The starting design was an 82-residue minibinder, modeled along the edge of a β-sheet in Plasmodium mitochondrial ribosomal protein S6-2.

Target sequence: MVLYESYIALNKHIKKDDVKNLMKNFNFIVNKHNGNIISINDLGWRKFAFCIKKPNVGTFHFGRFYCITFYSNGKSIKDLNEFFHSNTFILRFLNVKMKYRSNFLVAPFSYINE

Starting binder sequence: PSILEILNAVLKKLGAEIVSHSDLNDDELKYMVAAPALMIRGDPEEIMEALDEALKEYGGDVDPEEVREKFRKAMEEYLAQQ

Predicted starting complex, target first:
């Protein structure tokens, strides 16, 4: 089993119940492959680093960012990739495999100075 | 080599690697990769050193000064919102 982090940016119109359902489905996929979610970190509202520049209006995208840390295998990543592509609330995502596991029990709550 | 390969090389030097992602343009890639880089190290200068090494290895058809400037800006914007 390997440590993964999913970085997802969610549509600003997403409701609390929709976030709960998203995380429930996420947890189901991870548990299906004998994995576990370690933490769900709400990174808050963030501007994307790009702007669509037009003569009259610059357009910025805002999203609610989450980092989900979980312990699983590559089968979870395959299923999560399909889930993320099909979910209309997910604007952007990035799945990262962590090489080092030594901070597993401590790291989930220290990624962002809480 | 693509921007994706360069940024993944940065994460590999920090002990991680990209395994899947949504469709991201070059600017979105810099912003999205800045988050895990900062979560792993927290030191922007160490991350920039990793980027310089990756650019040296994969120099290709990218402008290294533009990549460095935009990636640093992405990290600064991420940190400014904490």
């Amino acid at each position: 089993m390997v440590l993964y982090e999913s970085y997802i940016a969610l549509n600003k119109h997403i409701k609390k119940d929709d976030v709960k359902n998203l995380m429930k489905n996420f947890n189901f996929i991870v548990n299906k492959h004998n994995g576990n979610i370690i933490s769900i970190n709400d990174l808050g509202w963030r501007k994307f680093a790009f702007c669509i520049k037009k003569p009259n209006v610059g357009t910025f995208h805002f999203g609610r960012f989450y980092c989900i840390t979980f312990y699983s295998n590559g089968k979870s990543i395959k299923d999560l990739n399909e889930f993320f592509h099909s979910n209309t609330f997910i604007l952007r995502f990035l799945n990262v495999k962590m090489k080092y596991r030594s901070n597993f029990l401590v790291a989930p709550f220290s990624y962002i100075n809480e | 080599p693509s921007i994706l390969e360069i940024l993944n090389a940065v994460l590999k030097k920090l002990g991680a690697e990209i395994v899947s992602h949504s469709d991201l343009n070059d600017d979105e890639l810099k912003y999205m990769v800045a988050a895990p880089a900062l979560m792993i190290r927290g030191d922007p200068e160490e991350i920039m050193e990793a980027l310089d090494e990756a650019l040296k290895e994969y120099g290709g058809d990218v402008d290294p000064e533009e990549v460095r400037e935009k990636f640093r800006k992405a990290m600064e914007e991420y940190l400014a919102q904490q």

Binder residues 15 to 22 formed backbone hydrogen bonds with target Phe93, Asn95, Lys97 and Lys99. The binder's second helix covered target Tyr7, Phe65 and Leu94, and its Glu28 made a salt bridge with target Arg92. All structures and binding effects were computed, not measured. Each trial was compared with the baseline, the best design up to that point.

The first trial was Gly15→Ser + Glu17→Asp + Ser22→Gly. The original residues hydrogen-bonded to the target backbone, and Ser22 also contacted target Arg92. The variant was predicted to perform far worse than the baseline. The backbone pairing survived, but position 22 lost its side-chain contacts, and the binder shifted, breaking the salt bridge. Pairing alone apparently could not hold the pose.

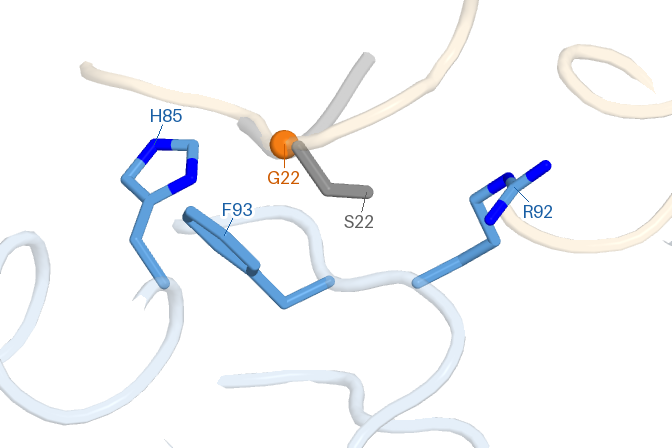
Ser22→Gly near target His85, Arg92 and Phe93, with the old side chain gray, the new one orange and target residues blue. Throughout, dashed lines are the polar contacts of just the one model drawn; some don't hold up in repeat predictions, and the text doesn't count them.

In Val19→Tyr + His21→Trp + Met32→Val, Val19 had nestled among target Tyr4, Ile77 and Asn95 to Lys97, His21 against target Leu94, and Met32 against target Phe65 and Arg92 to Leu94. The modeled complex was greatly destabilized. The binder moved, Tyr19 made fewer contacts, and Val32 met target Phe48 and Ala49 instead. Both added bulk and lost reach may have contributed.

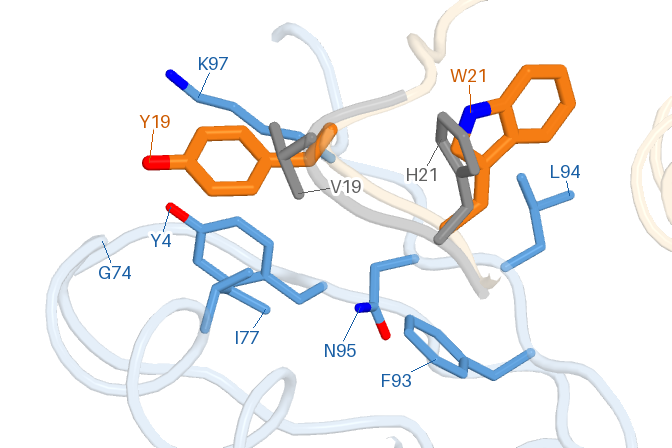
Val19→Tyr and His21→Trp near target Tyr4, Ile77 and Leu94.

Ala35→Met changed a small helix residue that touched target Tyr7. The variant was predicted to bind more tightly and became the baseline. Met35 reached target Phe65 as well as Tyr7, and the binder's Met32 gained contact with Tyr7. The flexible, nonpolar chain probably filled space that alanine had left open.

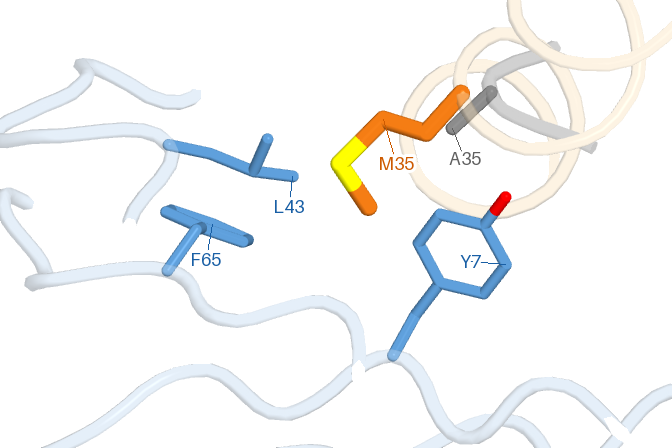
Ala35→Met with target Tyr7, Leu43 and Phe65.

Met32→Ala trimmed a side chain lying on target Tyr7, Arg92, Phe93 and Leu94. Its computed performance fell far below the baseline's. Ala32 made no lasting contact, the binder slid, and its Met35 left target Tyr7. This single edit suggested that Met32 anchored the helix.

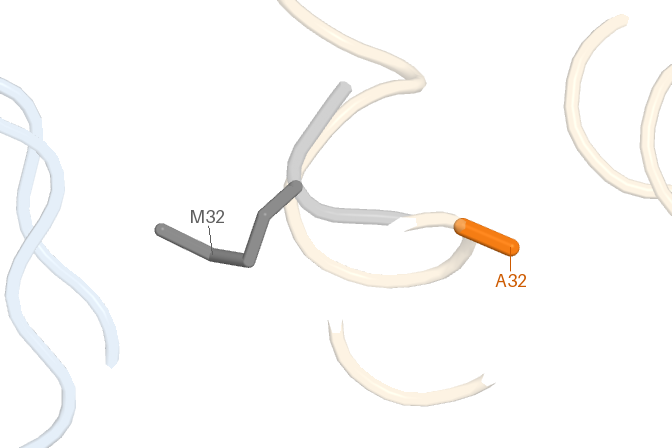
Met32→Ala, with the old binder superimposed on the new pose.

Leu14→Phe + Ser22→Asn + Leu79→Asn replaced two leucines lacking steady target contacts and the serine bonded to target Phe93. In the model, the complex became much less stable. Phe14 found target Phe104 and Asn22 bonded to the backbone of target Leu91 and Phe93, but the binder moved and its Val19 left target Tyr4. The new contacts apparently did not compensate.

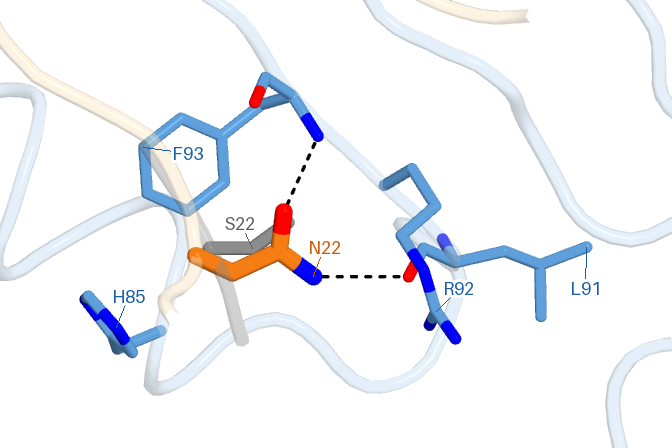
Ser22→Asn beside target Leu91, Arg92 and Phe93.

Next came Leu14→Ala + Asp27→Glu + Glu28→Ile. Leu14 had no steady partner, both acids touched target Phe50, and Glu28 paired with target Arg92. Predicted binding was much weaker. In an altered pose, Ala14 met target Phe104 and Leu105, Glu27 lost contact, and Ile28 rested on target Ala49 and Phe50. Isoleucine cannot form a salt bridge, plausibly part of the cost.

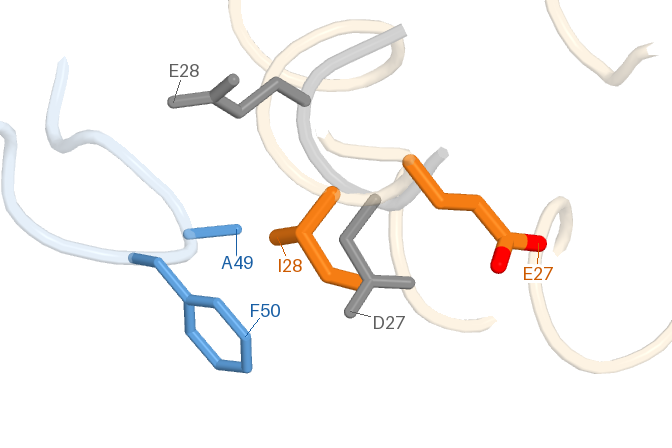
Glu28→Ile and Asp27→Glu near target Ala49 and Phe50, with the old binder superimposed on the new pose.

In Leu24→Glu + Ile40→Trp + Gly42→Tyr, Leu24 had touched target Arg92 and Ile40 target Met98, while Gly42 had no regular partner. This form was expected to perform far worse than the baseline. Glu24 stayed by Arg92 without a salt bridge, Trp40 met target Asn41 and Leu43, and Tyr42 reached target Phe104. The large rings may have displaced the binder, whose Met32 left target Tyr7.

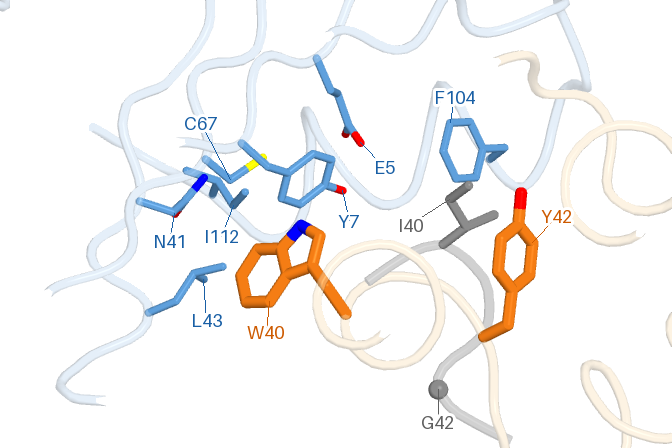
Ile40→Trp and Gly42→Tyr near target Asn41, Leu43 and Phe104, with the old binder overlaid on the new pose.

Leu11→Ala shortened a first-helix residue that only grazed target Val96. The edit strongly destabilized the modeled complex. Ala11 had no stable contact, and the binder moved, drawing its Val19 away from target Tyr4 and Ile77. So marginal a contact hardly explained the loss; Leu11 may instead have supported the binder's own fold.

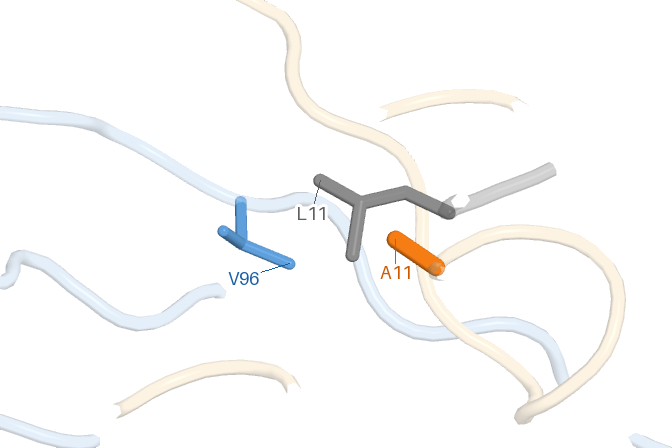
Leu11→Ala near target Val96.

Met35→Gln + Ile40→Glu + Gln81→Asn altered residues touching target Tyr7 and Phe65, Met98, and Arg46 and Lys47, respectively. The variant was computed to bind much more weakly. The pose changed: Gln35 disengaged, Glu40 moved to target Tyr7, and Asn81 lost the hydrogen bond to target Lys47. Polar groups at 35 and 40 probably suited this hydrophobic surface poorly.

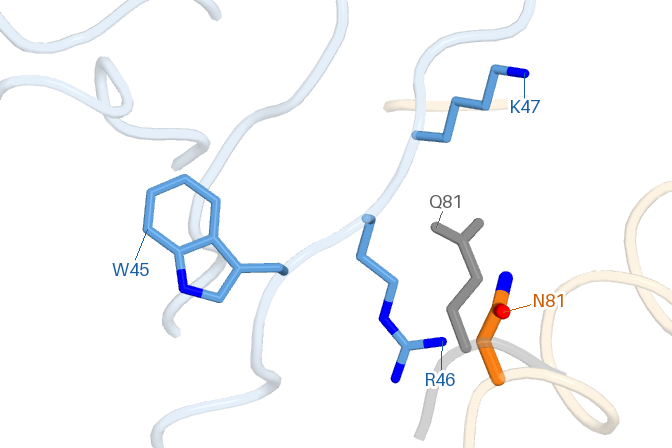
Gln81→Asn beside target Trp45, Arg46 and Lys47.

In Glu28→Asp + Lys30→Tyr + Pro36→Ala, Glu28 had contacted target Phe50 and Arg92, Pro36 target Tyr7 and Val96, and Lys30 nothing consistently. This form outperformed the baseline in the prediction and replaced it. Asp28 kept the salt bridge, Ala36 stayed on Tyr7, Tyr30 made no steady contact, and the binder's Met35 gained target Leu43. Removing proline may have relaxed the helix, but no edit was tested alone.

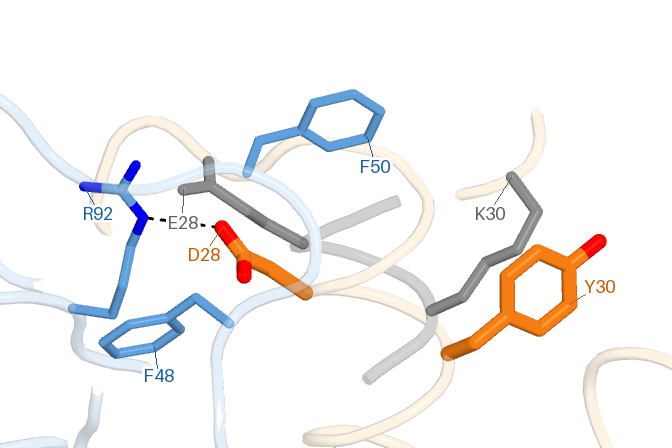
Glu28→Asp and Lys30→Tyr, shown with target Phe48, Phe50 and Arg92.

Ala16→Gln + Ile18→Leu + Val19→His changed strand residues resting on target Met98, Leu94 and the Tyr4–Ile77 site, respectively. Modeling indicated a large loss of stability. Gln16 added a hydrogen bond to target Glu5 and Leu18 kept Leu94, but His19 lost contact with the target Lys97 side chain. Losing two β-branched residues, which favor strands, may have mattered.

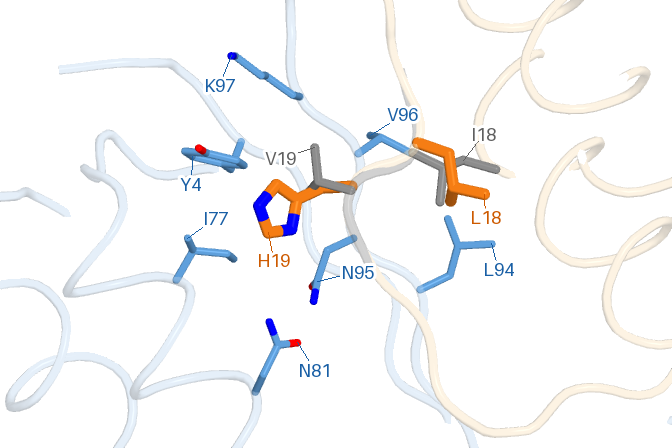
Val19→His and Ile18→Leu near target Tyr4, Ile77 and Leu94.

His21→Phe exchanged a ring lying against target Leu94. The variant was predicted to bind more weakly than the baseline. Phe21 kept that contact, while the binder's Met32 lost target Arg92. The contacts gave no clear cause, but greater hydrophobicity evidently did not help.

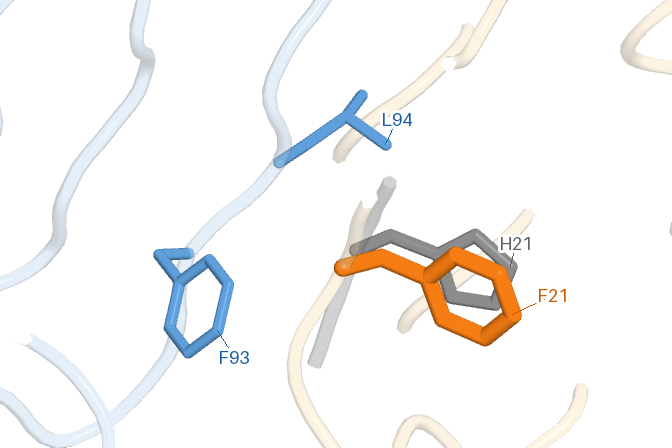
His21→Phe beside target Phe93 and Leu94.

In Ser20→Gly + Ser22→Arg + Met32→Val, the serines had hydrogen-bonded to target Asn95 and Phe93, and Met32 had spanned target Tyr7, Phe65 and Arg92 to Leu94. Computed performance was far poorer. Arg22 added bonds to the backbone of target Phe84 and Ile90, but Gly20 lost its side-chain bond, and Val32 no longer reached target Arg92 or Phe93. Shortening position 32 again seemed costly.

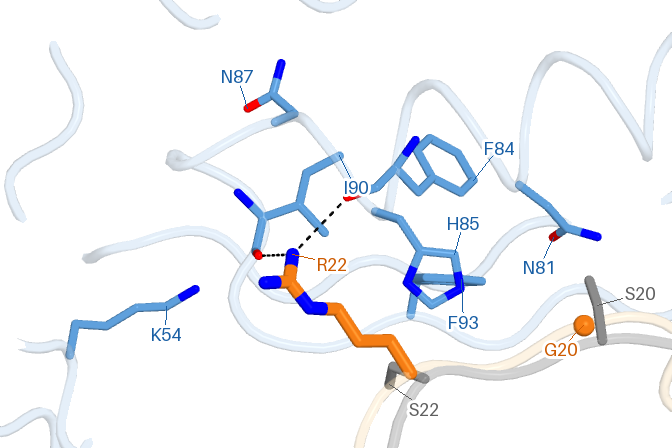
Ser22→Arg and Ser20→Gly near target Asn81, Phe84, Ile90 and Phe93.

His21→Ile + Tyr31→Leu + Gln81→Glu replaced residues contacting target Leu94, Arg46 and Phe65, and the Trp45 backbone, respectively. The modeled complex was destabilized. Ile21 retained Leu94, Leu31 touched target Phe48 instead, and Glu81 lost the hydrogen bond. Leucine probably could not match tyrosine's broad ring, and glutamate lacks glutamine's donor group.

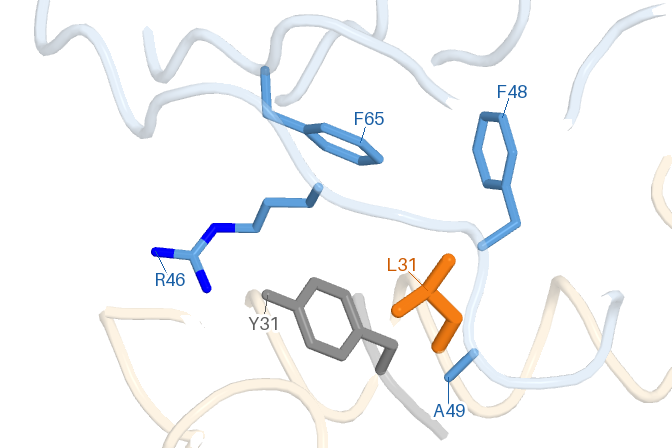
Tyr31→Leu among target Arg46, Phe48 and Phe65.

In Ile18→Thr + Ser20→Asp + His21→Ala, Ile18 and His21 had flanked target Leu94, and Ser20 had bonded to target Asn95. Much weaker binding was predicted. Asp20 gained a hydrogen bond to target Asn81, and Thr18 and Ala21 still touched Leu94, but their smaller side chains likely covered it less well. The binder's Met32 also lost target Arg92.

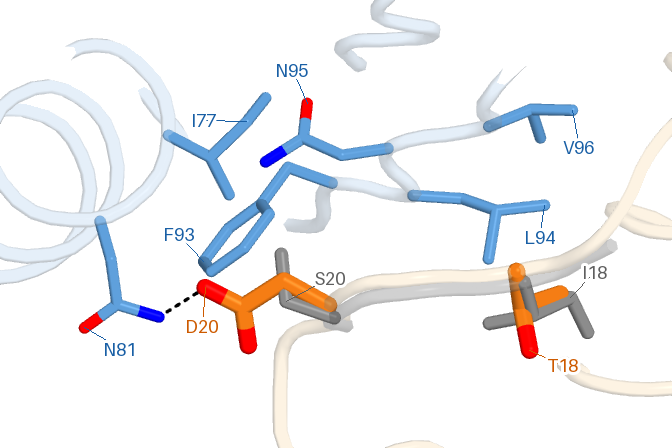
Ser20→Asp and Ile18→Thr near target Asn81, Leu94 and Asn95.

In Tyr30→Leu + Tyr31→His + Ile40→Met, Tyr30 had no lasting partner, Tyr31 had leaned on target Arg46 and Phe65, and Ile40 on target Met98. This form was predicted to underperform the baseline. Leu30 stayed unengaged and Met40 added target Val96, but His31 touched only target Ala49. Losing the tyrosine's packing again offered a plausible explanation.

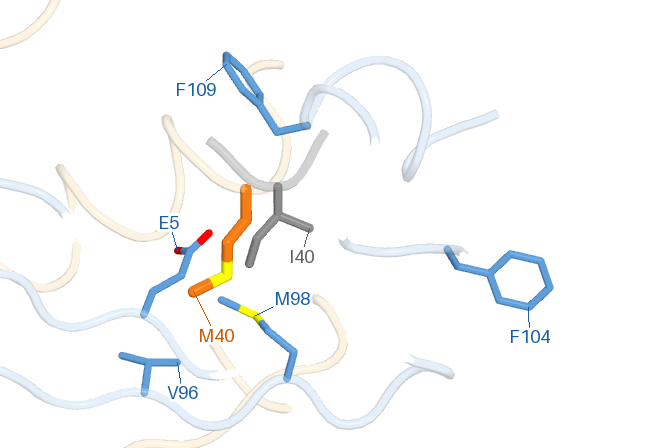
Ile40→Met beside target Val96 and Met98.

The best design therefore carried Glu28→Asp + Lys30→Tyr + Ala35→Met + Pro36→Ala. It was predicted to bind far better than the start, with a confidently modeled interface.

Final binder sequence: PSILEILNAVLKKLGAEIVSHSDLNDDDLYYMVAMAALMIRGDPEEIMEALDEALKEYGGDVDPEEVREKFRKAMEEYLAQQ

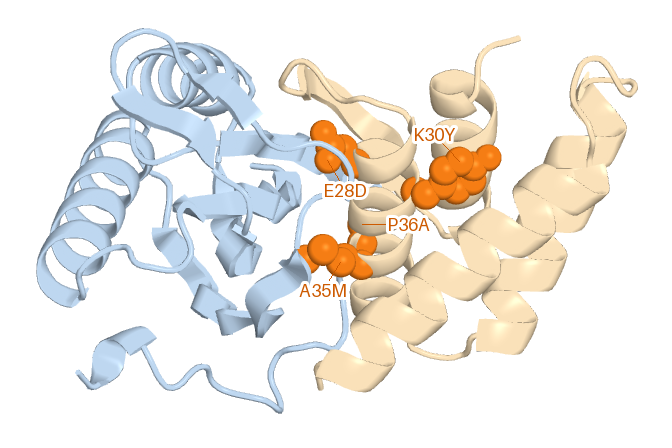
The final complex, with the target pale blue, the binder pale orange and the changed side chains as orange spheres.

Overall, the predictions favored a binder strand paired with target Phe93 to Lys99 and a helix covering target Tyr7, Leu43, Phe65 and Leu94. Single edits gave the clearest support for long, nonpolar methionines at binder positions 32 and 35, histidine over phenylalanine at 21, and leucine over alanine at 11. Combined edits pointed less directly to β-branched residues at 18 and 19, serines at 20 and 22, an acid at 28 facing target Arg92, tyrosine at 31, alanine at 36 and a moderately sized hydrophobe at 40. The models argued against shortening Met32, placing polar groups on the hydrophobic patch, adding bulky rings at 19 or 40, and gaining peripheral contacts at the expense of the central ones.